Design review of a nanobody against an NADPH-dependent FMN reductase-like domain-containing protein

Target sequence, which may be one domain of the protein: MKVIGIIGSPRKDGNTTYLMKRVLEVLDNNFETEMIFLKELDINPCEGCHSCVNKGNCIIEDDMQLIFEKLKKSSVILLSSPVYMGGTTSRLRIFMERTWHLRKGQLKNKIASYIVVGRRDLGVAVNEIEEYFSRIKALKLSGIIGYGFEKNDINKDHESLNNVARLSNQILNLYKTKNL

Starting nanobody: QVQLVESGGGLVQAGGSLRLSCAASGRTSSIFMMGWFRQAPGKEREFVAAIRRPSGRTYYADSVKGRFTISRDNAKNTVYLQMNSLKPEDTAVYYCAANEGLTDDHPNPALYEYWGQGTQVTVSS

The two are predicted to dock like this:
């Protein structure tokens, strides 16, 4: 039983990373958890070559190749991003587009949710991630929307911190239900 | 679990060359970073070189840069260390190490979860 948390933020000590750590700490009681910082990886954008249609896997040999295998073995996928210019970070967008070949059912029915942090107007970033979850046919849970601008601002957002427990419990309960 | 077996160590004269191999077995498909460390008598284990298995990106300690080359053969699950222009100060036990975590802290031995038994390299003057 594996949970993969994807960090789209460039900052290891930022607000989105803090919330992801809190969620994974709760889930670590019942799941094997892994947090993946996209900033630490050599990942390239999709080239639009469509070689994966016939080959069943992306042909670009970079660090995304390990992420594909980890996603397929996971039960729960958590995506996180700050809001940059109204949307997700480019790193998270690259992650999403590079997994296009996995839309054919390889990720179907995995539990998916998000953590999005910004100053205001977070809906476009959330909608981007939710559309991605629909494209991979995941079971979507409402995620965490957090409000913070400067480092450590999220520590003062009690609603987002309360949603750590809510989301974590919903993940556990949904996982138990789908395995009955 | 991943098992690592080094080979290719031995005695060589200063200025000579040696090639170390590290064969990985077990659950090798998830290995992210493979590297080489060395330990001389009375010294701490020090970083030599590392390679990201998926991307092929390489890293070298300053003391070996330009003389040593790390490479990989993913079909054989093997990493190589080509050591050229060897010096007496390169004398050490060389350890292969591997990690599955997707974190770039390559010079830190604590990153690596799996270690080989080591192979002795001795460079005579």
């Amino acid at each position: 039983m594996k949970v993969i948390g994807i960090i789209g933020s460039p900052r290891k000590d930022g607000n989105t990373t803090y919330l992801m750590k809190r969620v994974l700490e709760v889930l670590d009681n019942n799941f094997e958890t892994e947090m993946i910082f996209l900033k630490e990886l050599d990942i390239n954008p999709c080239e639009g070559c469509h070689s994966c249609v016939n080959k069943g896997n992306c042909i670009i040999e970079d660090d995304m190749q390990l992420i594909f295998e980890k996603l397929k073995k996971s039960s729960v996928i958590l995506l996180s991003s700050p809001v940059y210019m109204g949307g997700t970070t480019s790193r998270l967008r690259i992650f999403m587009e590079r997994t296009w070949h996995l839309r054919k059912g390889q990720l179907k029915n995995k539990i998916a949710s998000y953590i999005v942090v910004g100053r205001r107007d977070l809906g476009v970033a959330v909608n981007e991630i939710e559309e991605y979850f629909s494209r991979i046919k995941a079971l979507k849970l409402s995620g965490i929307i957090g409000y913070g601008f400067e480092k450590n601002d999220i520590n003062k957002d009690h609603e987002s911190l309360n949603n750590v427990a809510r989301l974590s419990n919903q993940i556990l309960n949904l996982y138990k239900t789908k395995n009955l | 679990q991943v098992q690592l077996v080094e080979s290719g160590g031995g005695l060589v004269q200063a200025g000579g060359s040696l090639r170390l191999s590290c064969a990985a077995s077990g659950r090798t498909s998830s290995i992210f970073m493979m590297g080489w460390f060395r330990q001389a008598p009375g010294k701490e284990r020090e970083f030599v070189a590392a390679i990201r298995r998926p991307s092929g990106r390489t890293y070298y300690a300053d003391s070996v840069k330009g003389r040593f080359t790390i490479s990989r053969d993913n079909a054989k699950n093997t990493v190589y260390l080509q050591m050229n222009s060897l010096k007496p100060e390169d004398t050490a036990v060389y350890y292969c190490a591997a990690n599955e975590g997707l974190t770039d802290d390559h010079p830190n031995p604590a990153l690596y979860e799996y270690w080989g038994q080591g192979t002795q390299v001795t460079v005579s003057s």

The site on the target combines helix residues E40, D63, Q65, L66, I67 and K70, strand residues E34 and I36, and loop residues L41, D42, E61 and D62. It is largely acidic, with a hydrophobic patch around L41 and L66. The starting binder meets it with F32 in CDR1, with R52, P54, S55 and R57 in CDR2, and with L102 and D104 in CDR3. Numbering is sequential along each chain and follows no antibody scheme.

All structures and binding effects here are computed estimates that only experiments could confirm. Each step edits the baseline, meaning the best design so far, and is compared with it.

Step 1. Against the baseline, the F32I + S55N variant loses heavily on predicted affinity. In the starting binder, F32 rests against the target's L41, D63 and L66, while S55 hydrogen-bonds to the target's D42 and lies close to D62. The variant has no reliable bound structure, so there are no new contacts to read. Isoleucine replaces a flat ring with a smaller, branched shape, and asparagine is bulkier than serine. Either could spoil the fit, and this step cannot separate them. Neither edit is kept.

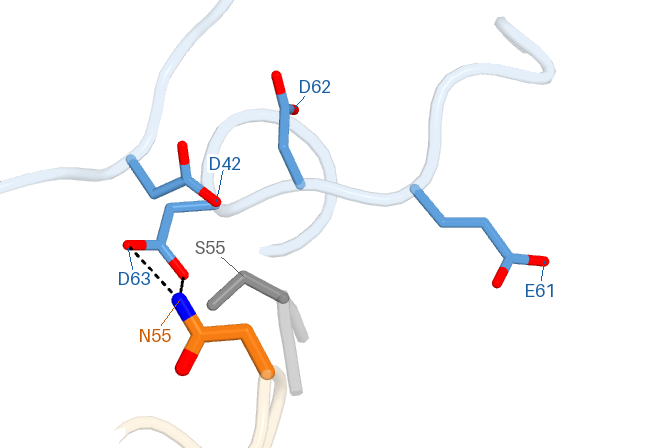
S55N near the target's D42, E61, D62 and D63, with the old side chain in gray, the new one in orange and target residues in blue. Only one of the repeated predictions is pictured each time, with dashes for its possible hydrogen bonds; the description keeps to bonds found in a majority of the models.

Step 2. Here F32A is examined alone, and predicted binding is greatly diminished by it. No dependable pose remains. Alanine removes the CDR1 ring that covers the target's L41 and L66 and reaches D63. The likely cost is lost hydrophobic burial, since a methyl group cannot fill that space. F32 stays.

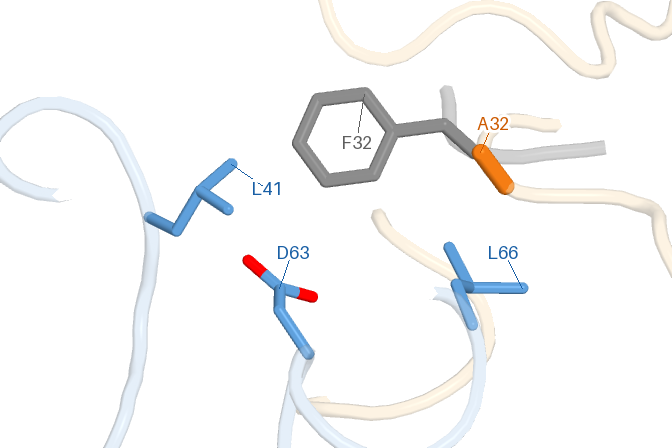
F32A with the target's L41, D63 and L66.

Step 3. If L102Q + D104Y is introduced in CDR3, the predicted verdict is severe impairment. The binder's L102 sits among the target's I36, L41, L66 and K70, and the backbone of D104 hydrogen-bonds to the target's E40. The variant cannot be placed on the target with confidence. Glutamine would bring a polar amide into mostly nonpolar surroundings, while tyrosine keeps the backbone atoms but might crowd or reshape the loop. The loss cannot be assigned to either, and both are dropped.

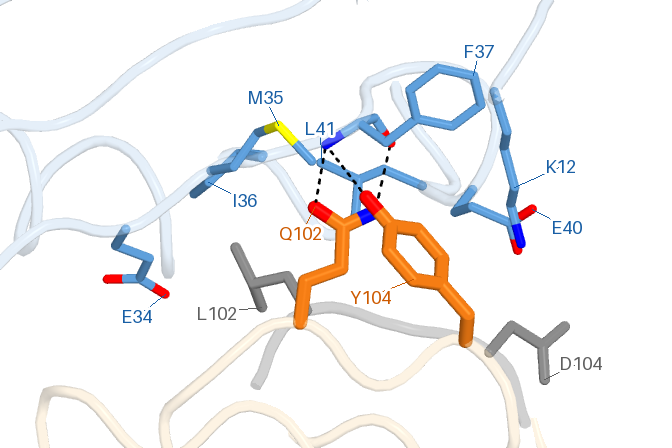
L102Q + D104Y with target residues including E34, I36, E40 and L41.

Step 4. The CDR2 and CDR3 edits P54G + D104L sharply weaken predicted binding to the target. The binder's P54 lies against the target's D63 and L66, and glycine both removes that surface and makes the backbone more flexible. Leucine takes away the charge at 104, the residue whose backbone bonds to the target's E40. With no settled pose, these remain possible causes. D104 has now been replaced in two unfavorable pairs, which does not show that aspartate itself is needed. The baseline is unchanged.

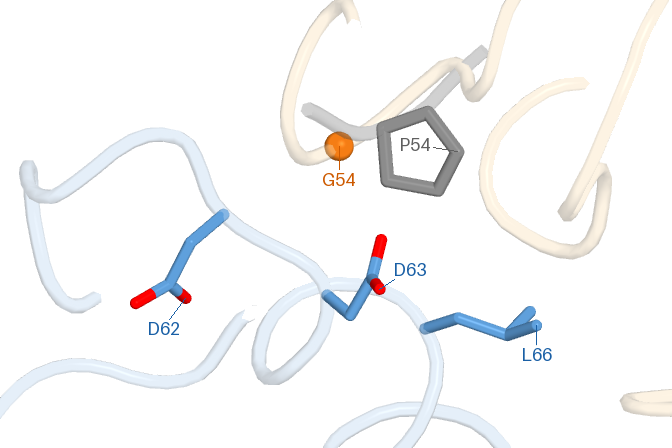
P54G with the target's D62, D63 and L66.

Step 5. Against the baseline, I31L + S55F loses by a wide margin on predicted affinity. The binder's I31, in CDR1, only grazes the target's L66, and leucine is a conservative substitute. S55F is more drastic, removing the hydroxyl that can bond to the target's D42 and putting a large nonpolar ring beside acidic residues. That makes it the more plausible cause, although the edits are not separated and the variant gives no trustworthy pose. Both are discarded.

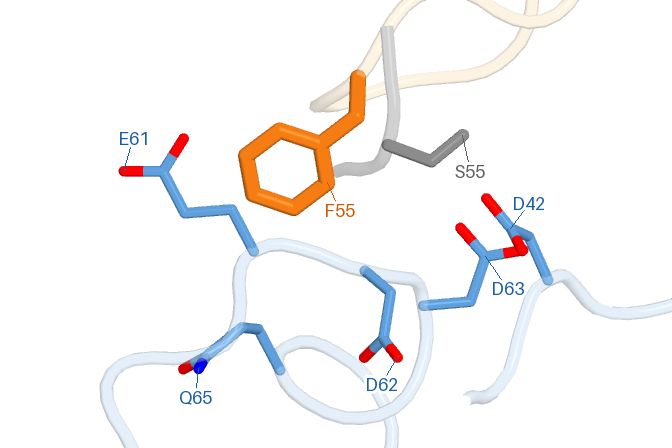
S55F with the target's D42, E61, D62, D63 and Q65.

Step 6. Here the edit is R57S in CDR2, and predicted binding is diminished by it. The complex still has a readable structure. The binder's R57 forms a salt bridge with the target's D42, and serine replaces it with a hydrogen bond to the same residue. The binder's P54 also loses contact with the target's L66. A short, neutral donor seems a poorer partner for this aspartate than a positive charge, and a shift in the loop may add to the cost. R57 is retained.

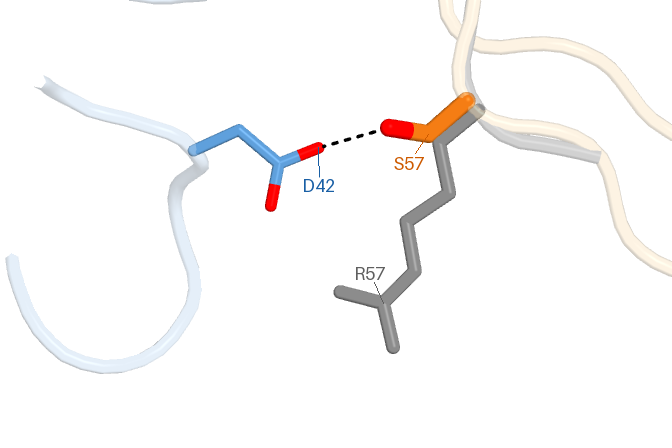
R57S with the target's D42.

Step 7. If F32E is introduced, the prediction is strong impairment of binding, with no credible bound arrangement. Glutamate would put a negative charge where the binder's ring meets the target's L41 and L66, and close to the negative D63. Poor burial and repulsion could both contribute. Because neutral alanine also gives a large loss, the missing ring is the simplest shared explanation. F32 stays.

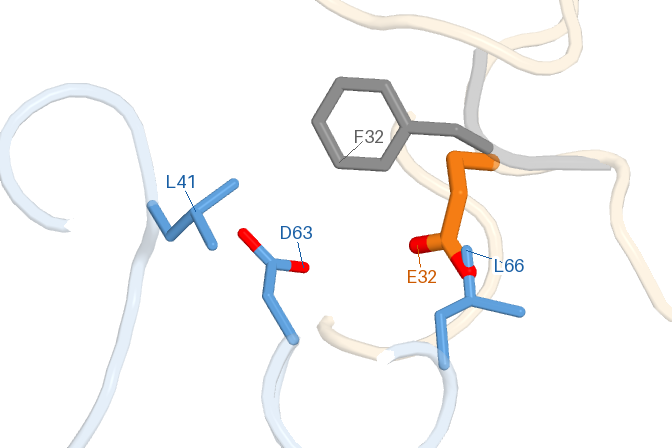
F32E laid onto the baseline's pose, with the target's L41, D63 and L66.

Step 8. The CDR2 edits R52G + P54Y greatly weaken predicted binding. The binder's R52 forms salt bridges with the target's D42 and D63, lies against D42 and hydrogen-bonds to the backbone of E40. Glycine can supply none of these side-chain interactions. Tyrosine, meanwhile, puts a larger ring where proline meets the target's D63 and L66. The variant's position is too uncertain to interpret, and this pair alone cannot apportion the loss. The variant is set aside.

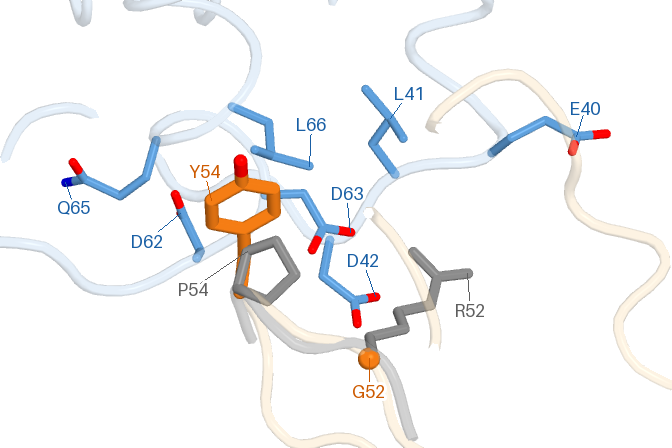
R52G + P54Y laid onto the baseline's pose, with target residues including E40, D42, D63 and L66.

Step 9. Against the baseline, S55N on its own loses badly on predicted affinity and yields no reliable pose. This edit is therefore enough to produce a loss like that of step 1, which leaves the effect of F32I unknown. Asparagine can donate hydrogen bonds, so polarity alone does not seem to satisfy this position. Serine's small size and short reach probably suit the space by the target's D42 and D62. S55 is kept.

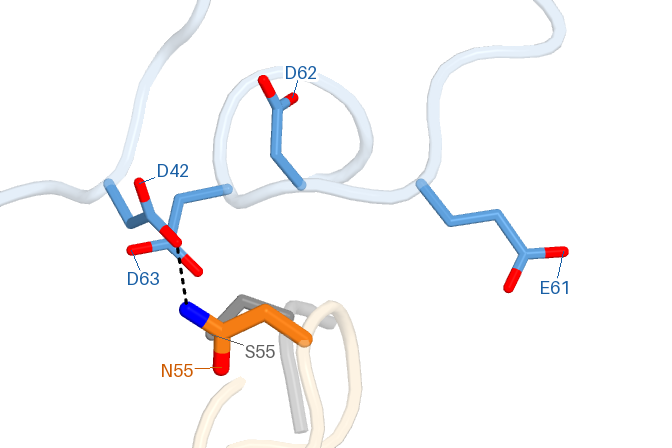
S55N with the target's D42, E61, D62 and D63.

Step 10. Here P54Y + A110G is examined, and predicted binding is enhanced by it. Where the binder's proline touches the target's D63 and L66, tyrosine keeps L66, gives up D63 and extends across E61, D62 and Q65. A broad ring with a polar tip plausibly suits this boundary between hydrophobic and polar surface. Position 110, in CDR3, makes no stable target contact as either alanine or glycine. The contacts point to Y54, but an indirect effect of G110 cannot be excluded. Since tyrosine can be accommodated at 54, R52G becomes the likelier cause of the loss in step 8. Both edits enter the baseline.

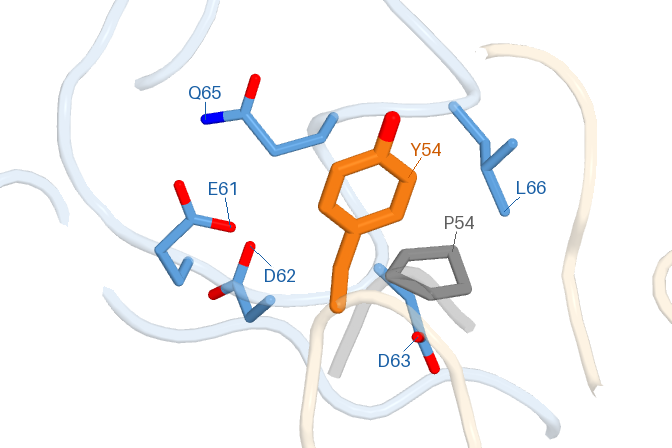
P54Y with the target's E61, D62, D63, Q65 and L66.

Step 11. If S55H is introduced into this new baseline, the predicted verdict is a large impairment. The binder's S55 still nestles against the target's D42 and hydrogen-bonds to it, whereas the histidine variant has no well-defined pose. Histidine, like asparagine, offers a donor on a bigger side chain. Every replacement tried at 55 is larger than serine, so limited room is a consistent inference. S55 stays.

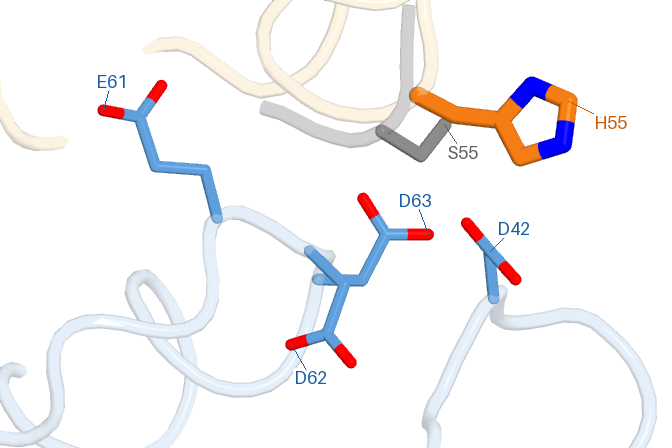
S55H with the target's D42, E61, D62 and D63.

Step 12. The CDR2 edit R57Y in the binder strongly weakens predicted binding, and no convincing complex emerges. Tyrosine cannot reproduce the salt bridge to the target's D42. Serine and tyrosine both offer a hydroxyl without a charge and both fall short, suggesting that the charge matters. The larger loss here may reflect difficulty fitting a rigid ring. R57 remains.

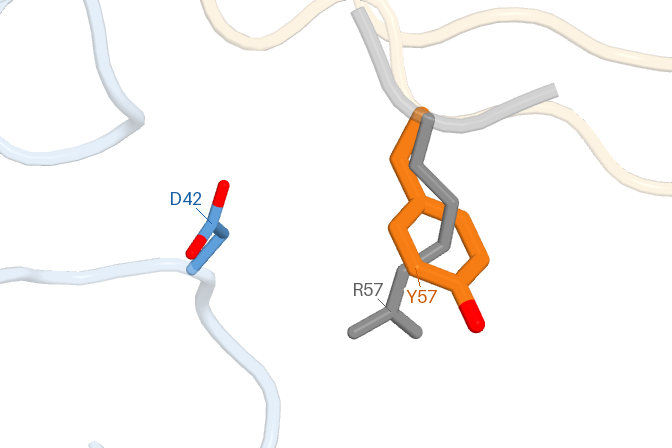
R57Y with the target's D42.

Step 13. Against the baseline, I31D + Y54R loses heavily on predicted affinity. Aspartate puts a negative charge at the binder's light contact with the target's L66, on an already acidic site. Arginine might seem a good match for the target's E61 and D62, but it gives up the ring that spans them along with Q65 and L66. No secure pose is available to show which change matters more. Neither is carried forward.

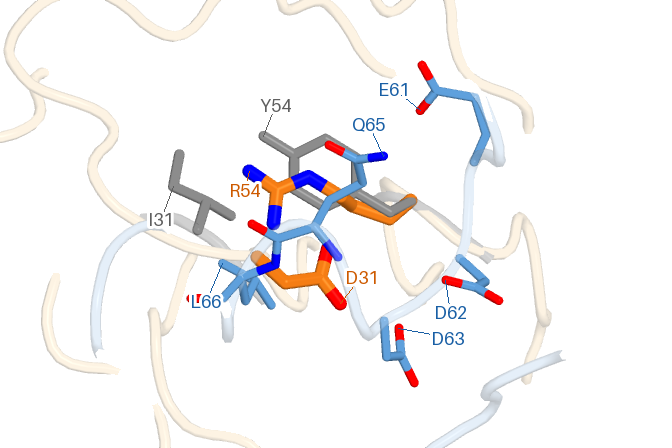
I31D + Y54R laid onto the baseline's pose, with the target's E61, D62, D63, Q65 and L66.

Step 14. Here G101K in CDR3 is examined, and predicted binding is enhanced by it. Neither glycine nor lysine holds a lasting contact with the target, but the binder's nearby T103 gains a hydrogen bond to the target's E40. Replacing a flexible glycine may settle the loop in a shape that allows this bond, and the added positive charge may complement the acidic site from a distance. Both explanations are inferences. K101 joins the baseline.

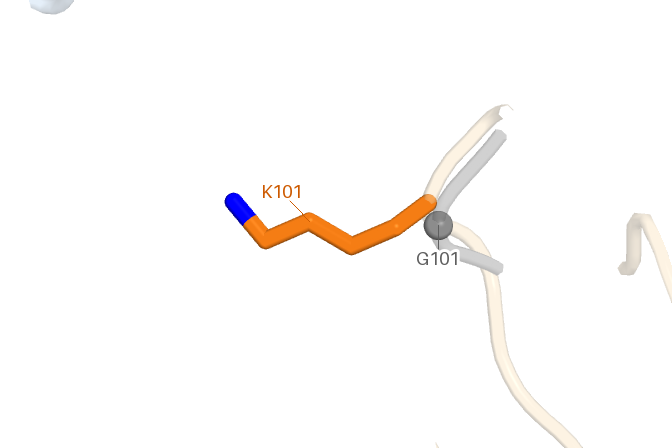
G101K, with no target residue close enough to be drawn.

Step 15. If F32I + R52Y is introduced, the predicted verdict is major impairment, without a dependable pose. Isoleucine removes the binder's ring from the target's L41, D63 and L66. Tyrosine removes the charge that pairs with the target's D42 and D63, and may also lose the bond to the E40 backbone. The result agrees with earlier steps at these positions, but isolates neither edit. Both are dropped.

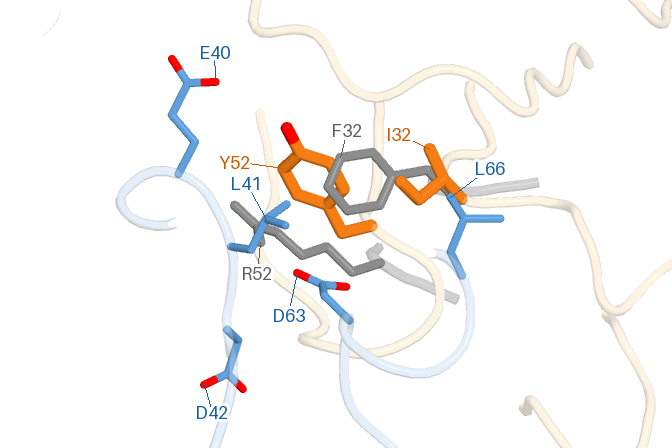
F32I + R52Y with the target's E40, L41, D42, D63 and L66.

The best design is the baseline from step 14, carrying P54Y + G101K + A110G. It is predicted to bind far better than the start, and its modelled interface is moderately confident.

Final nanobody: QVQLVESGGGLVQAGGSLRLSCAASGRTSSIFMMGWFRQAPGKEREFVAAIRRYSGRTYYADSVKGRFTISRDNAKNTVYLQMNSLKPEDTAVYYCAANEKLTDDHPNPGLYEYWGQGTQVTVSS

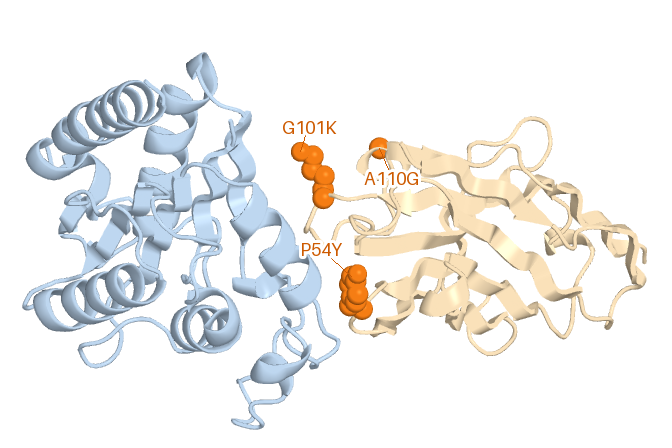
The whole final complex, with the target in pale blue, the binder in pale orange and side chains that differ from the start as orange spheres.

For this target, the predictions favor a binder that covers the hydrophobic patch and pairs with the acids beside it. Binder F32 and L102 supply bulky nonpolar side chains over the target's L41 and L66. R52 and R57 bring positive charge to the target's D42, with R52 also reaching D63, and a small hydroxyl at 55 bonds to D42 as well. Single edits support F32, S55 and R57, while the case for R52 and L102 rests on contacts and paired edits.

The predictions also favor tyrosine at binder position 54, tested together with G110, and lysine at 101, with a CDR3 shape that lets T103 and the D104 backbone bond to the target's E40. They argue against a small or acidic residue at 32, a larger one at 55 and a neutral one at 57, and more tentatively against removing the charge at 52 or making 102 polar.